User: How can a nanobody grip a surface crowded with acidic and polar side chains, where burying a charge costs its bound water and little hydrophobic area is on offer? The target is a cyanovirin-N family protein from leotiomyceta.

Target: MTFYHTAEDIHIDDGHVLKARLQKADGEWEDAEIDLNNHIGNDNGNFVWDGENFSESAEDIHFALEGDGDVPVLRATLMDVEGNGQARDLNLGERISNQDGSFCYGEHSHSGID

Starting nanobody: QVKLEESGGGSVQAGGSLRLSCAASGHTFRIHPTGWFRQVPGKEREGVARISGSGRYTWYADSVRDRFTISQDNAKNTVYLQMNSLKLEDTAIYYCTLLGVRDRSSSKLVNVWGQGTQVTVSS

Expert: It has to replace that water with suitable partners and fit the surface closely. The starting design has no reliably predicted binding position. Every structure here is computed, and the verdicts on binding come from scoring those models, not from measurement. Numbering runs sequentially along each chain, not by an antibody scheme. Each variant is compared with the reference, the best design so far.

User: What does Arg30→Tyr + Ile31→Ala + Ser52→Asp do to the nanobody?

Expert: It is inferior by the score. Neither design docks convincingly, so contacts cannot explain why, though these CDR1 and CDR2 swaps add net negative charge against an acidic target.

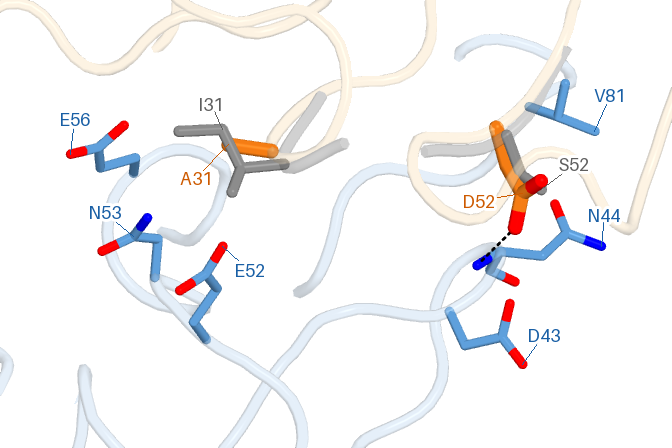
Ile31→Ala and Ser52→Asp are shown with old side chains gray, new ones orange, and target residues, including Asp43, Glu52 and Val81, blue. Only one of the repeated predictions is pictured each time, with dashes for its possible hydrogen bonds; the description keeps to bonds found in a majority of the models.

User: And Gly53→Pro + Ser107→Tyr?

Expert: The predicted effect is negative. With these CDR2 and CDR3 swaps the docking remains uncertain, leaving no contacts to interpret.

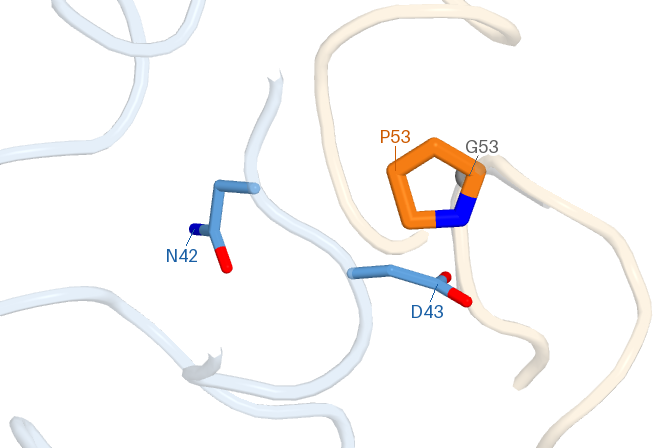
Gly53→Pro appears with target Asn42 and Asp43.

User: What about Pro33→Thr?

Expert: The modelled interface improves, and this becomes the reference. A credible complex emerges, with Thr33 in CDR1 resting against target Val81. Threonine's methyl group suits valine, and removing proline may also free the backbone.

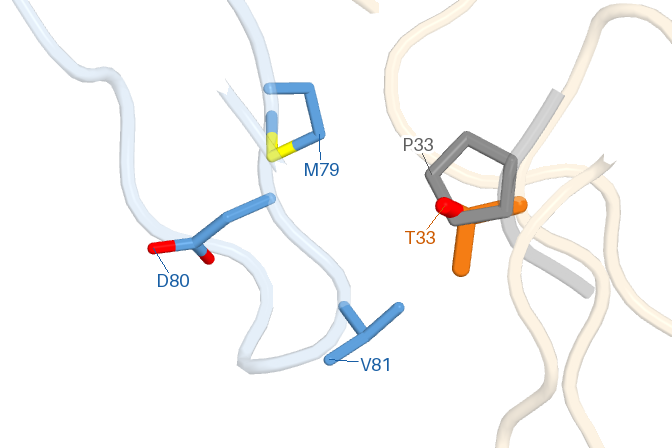
Pro33→Thr is shown with target Met79, Asp80 and Val81.

User: Next door, His32→Gln?

Expert: The score is essentially unchanged, so histidine stays. Its ring lies against target Glu56, while glutamine only grazes Glu56 and Ser57. That ring contact seems to contribute little.

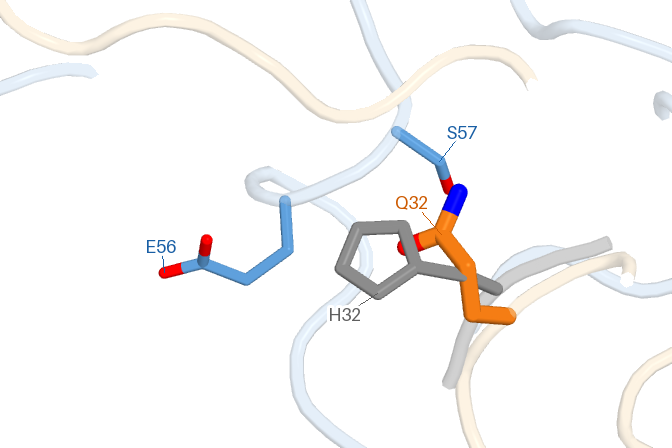
His32→Gln sits beside target Glu56 and Ser57.

User: Ile31→Leu + Ser52→Thr?

Expert: The predicted effect is neutral, and the reference stands. Leu31 keeps isoleucine's contacts with target Glu52 and Asn53 but loses Glu56. Serine only skims target Asp43 and Val81, whereas Thr52 settles against Asn44 and Val81, which binder Arg50 now also presses on. Gains and losses may cancel.

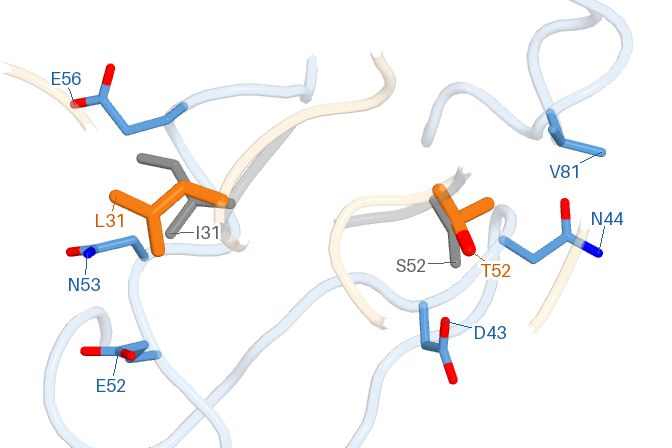
Ile31→Leu and Ser52→Thr appear with target Asn44, Glu52, Asn53 and Val81.

User: How does Gly100→Glu + Ser107→Leu fare?

Expert: It is a much poorer predicted binder, with no dependable docking. In the reference, these CDR3 residues make only light contact: Gly100 with target Glu56, Ser57 and Met79, and Ser107 with Glu59. A carboxylate near target Glu56 could be repelled, but either swap may be responsible.

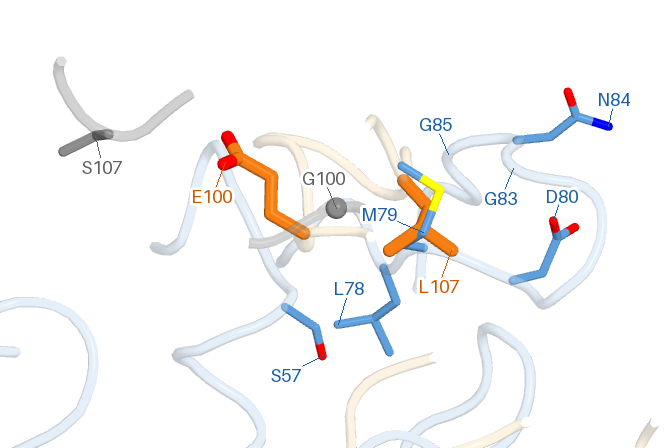
Gly100→Glu and Ser107→Leu are overlaid on the earlier pose, with target Ser57, Met79 and Asp80.

User: Arg50→Val + Val101→His + Leu109→Trp?

Expert: The modelled interface deteriorates sharply, and the placement becomes uncertain. In the reference, Arg50 in CDR2 hydrogen-bonds to the backbone of target Val81 and Glu82, and Val101 brushes Glu56. Leu109 in CDR3 nestles among target Ser57, Ala58, Glu59 and Met79, with a backbone hydrogen bond to Glu59. Valine's side chain cannot replace arginine's bonds, and tryptophan may be too bulky.

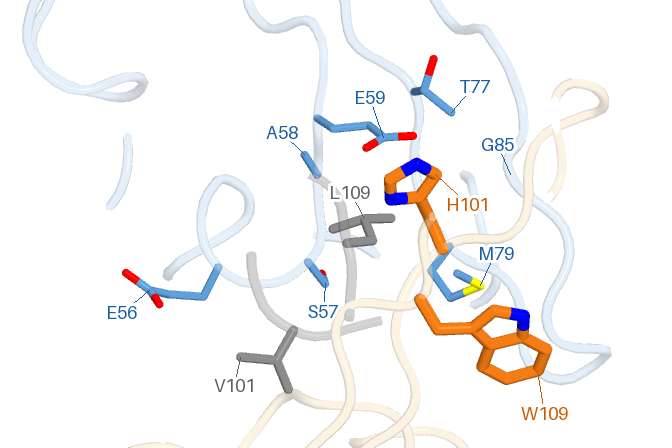
Leu109→Trp and Val101→His are overlaid on the earlier pose, with target Glu56, Glu59 and Met79.

User: Phe29→Ile + Arg30→Ser + Val101→Arg?

Expert: This is expected to enhance affinity, and it becomes the reference. Position 29 makes no lasting contact either way, Ser30 gives up a salt bridge to target Glu52, and Arg101, like valine, only brushes Glu56. Binder Trp59 gains contact with target Val81, but the contacts do not clearly explain the gain. Evidently the salt bridge is dispensable here.

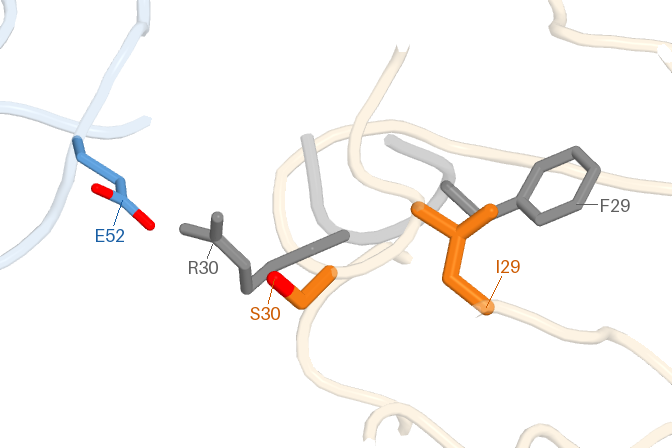
Arg30→Ser and Phe29→Ile are shown with target Glu52.

User: Leu109→Phe on its own?

Expert: The variant is inferior by the score. Phenylalanine retains all of leucine's contacts and adds target Thr77. Touching more need not mean fitting better, and the flat ring may suit this spot less well.

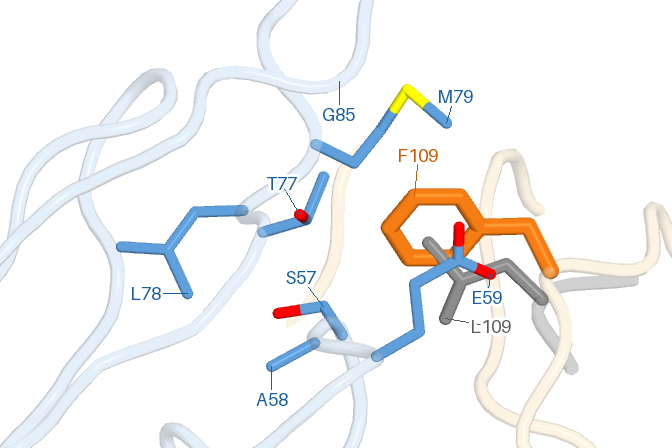
Leu109→Phe appears with target Ser57, Glu59, Thr77 and Met79.

User: Arg102→Thr?

Expert: That is expected to reduce affinity. Both residues lie against target Glu56 and share a backbone hydrogen bond with it. Threonine adds hydrogen bonds to the target backbone from Ser55 to Ala58, and binder Ser52 gains one to Asp43. However, arginine's reach to target Ile61 and its positive charge are lost, and may matter more.

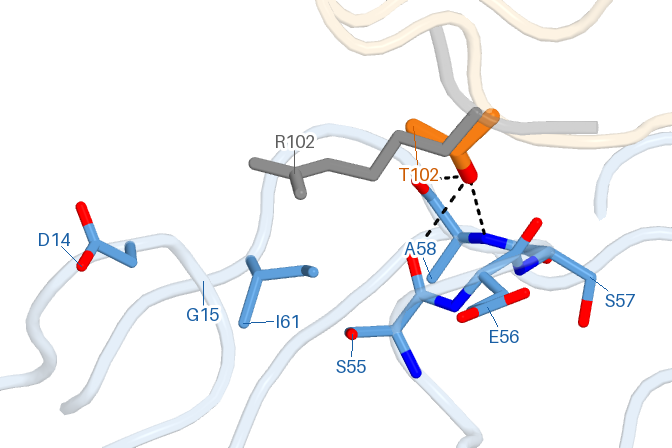
Arg102→Thr is shown with target Ser55, Glu56, Ala58 and Ile61.

User: Ser54→Tyr + Lys108→Gln + Leu109→Val?

Expert: The predicted effect is strongly negative. Ser54 in CDR2 hydrogen-bonds to target Asp43; tyrosine instead leans on Asn42 and Asp43 and bonds to the Glu52 backbone. Gln108 grazes target Glu59 as lysine does, but without the charge. The shorter Val109 keeps target Glu59 and Met79 but loses Ser57 and Ala58. Any of these could contribute.

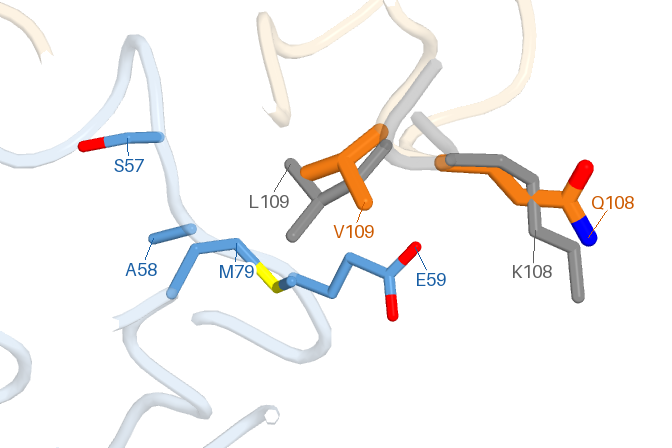
Leu109→Val and Lys108→Gln appear with target Ser57, Ala58, Glu59 and Met79.

User: Tyr57→Ile + Trp59→Asn?

Expert: It is far inferior by the score and no longer docks reliably. In the reference's CDR2, Tyr57 covers target Asp43, Asn44 and Val81, and Trp59 covers Val81 and Glu82. Smaller side chains probably cannot replace this aromatic pair's shelter around the valine.

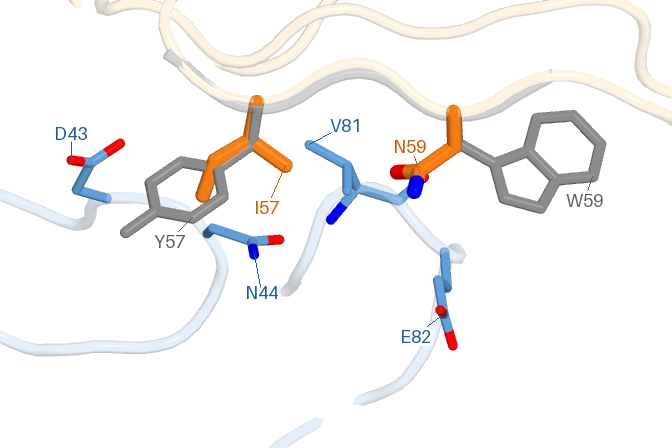
Tyr57→Ile and Trp59→Asn are overlaid on the earlier pose, with target Asp43, Asn44, Val81 and Glu82.

User: Arg50→Pro + Leu109→Phe?

Expert: The modelled interface deteriorates greatly. Phe109 again adds target Thr77, and binder Ser52 bonds to Asp43. Proline touches target Val81 but loses arginine's hydrogen bonds to the backbone. Since Phe109 alone costs less, proline probably adds to the damage, perhaps also by distorting its strand.

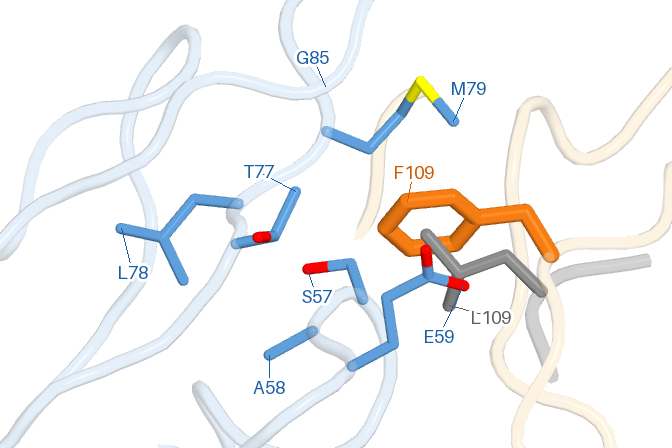
Leu109→Phe is shown with target Ala58, Glu59, Thr77 and Met79.

User: And Arg50→Asn?

Expert: This is a better predicted binder and the new reference. Asparagine drops the hydrogen bond to target Glu82, keeps the one to the Val81 backbone, and fits against that valine. A compact donor seems sufficient here, without arginine's length or charge.

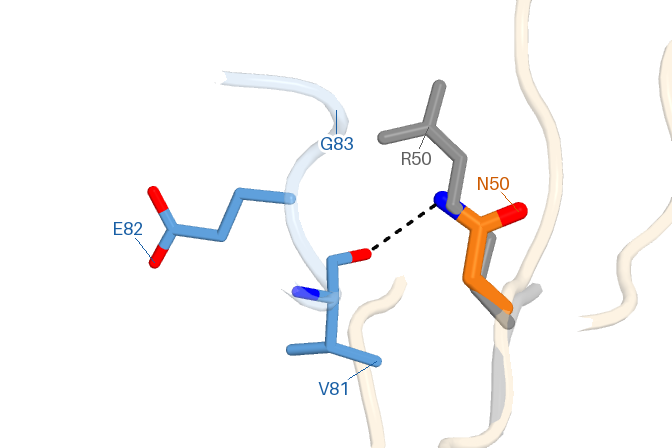
Arg50→Asn sits beside target Val81, Glu82 and Gly83.

User: Thr28→Ser + Gly100→Leu?

Expert: The predicted effect is positive, so both swaps enter the reference. Position 28 in CDR1 has no persistent contact either way. Where glycine offers only a light touch, Leu100 lies against target Met79 and Gly83. Binder Arg102 gains hydrogen bonds to the backbone of target Ser55 and Ala58, while Asn50 loses its packing against Val81 and Leu109 its hydrogen bond to Glu59. Hydrophobic burial by Leu100 is the likely cause, though it is not tested alone.

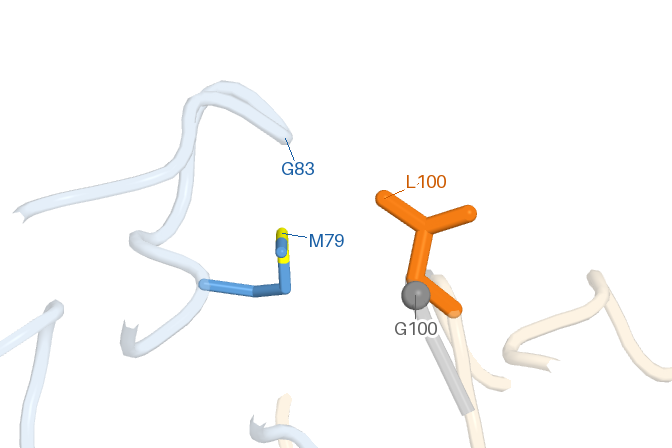
Gly100→Leu appears with target Met79 and Gly83.

User: Thr33→Ile?

Expert: The result is a poorer predicted binder. Isoleucine meets target Met79 instead of Val81, and the nanobody shifts. Binder Ile31 trades target Glu52 for Glu56, His32 leaves Ser57, and Asn50 regains Val81 packing. The hydrogen bond to target Asp43 passes from binder Ser54 to Tyr57. The larger side chain may crowd this spot.

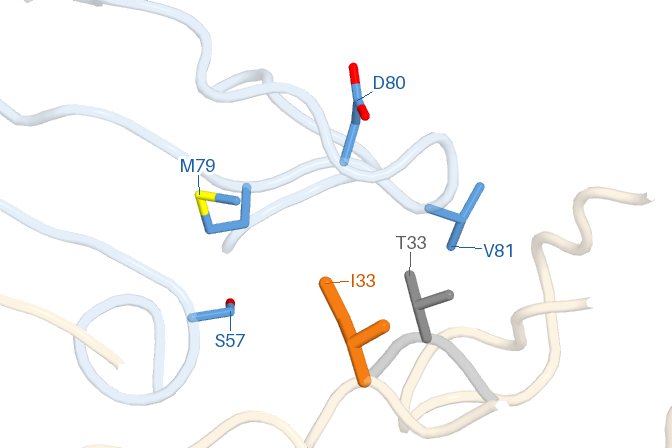
Thr33→Ile is shown with target Ser57, Met79 and Val81.

User: Leu109→Gln?

Expert: It is expected to reduce affinity substantially. Glutamine loses leucine's seat among target Ser57, Ala58 and Glu59 and only skims Met79. The nanobody moves, pulling its Leu100 off target Met79 and Gly83, and its His32 off Ser57. A polar amide appears unable to anchor CDR3 here.

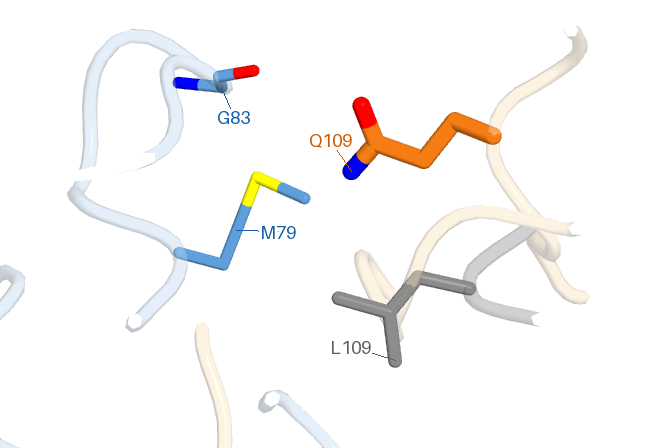
Leu109→Gln is shown with target Met79 and Gly83, the old binder overlaid on the new pose.

User: Which design is best overall?

Expert: The one carrying Thr28→Ser + Phe29→Ile + Arg30→Ser + Pro33→Thr + Arg50→Asn + Gly100→Leu + Val101→Arg. It is far superior to the start by the score, and its interface is confidently predicted.

Final nanobody: QVKLEESGGGSVQAGGSLRLSCAASGHSISIHTTGWFRQVPGKEREGVANISGSGRYTWYADSVRDRFTISQDNAKNTVYLQMNSLKLEDTAIYYCTLLLRRDRSSSKLVNVWGQGTQVTVSS

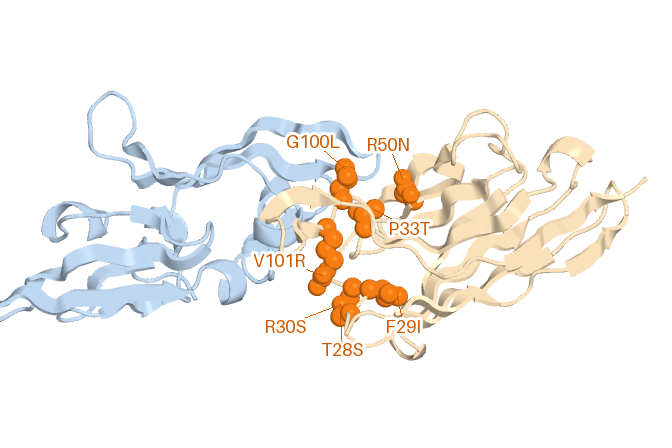
The whole final complex shows the target pale blue, the binder pale orange, and side chains that differ from the start as orange spheres.

User: So what does this target want from a binder?

Expert: The predictions favor covering two hydrophobic spots. Target Val81 takes a small Thr33, a compact hydrogen-bond donor in Asn50, and the aromatic Tyr57 and Trp59. Target Met79 takes leucines at binder positions 100 and 109.

Around these, the models favor polar partners: binder Arg102 along target Ser55 to Ala58, and binder Ser54 and Arg56 at target Asp43, forming a hydrogen bond and a salt bridge, although Arg56 is never varied.

They disfavor isoleucine at 33, threonine at 102, a ring or an amide at 109, and probably proline at 50. Judging only from combined swaps, added acidic residues and loss of the aromatic pair also look best avoided.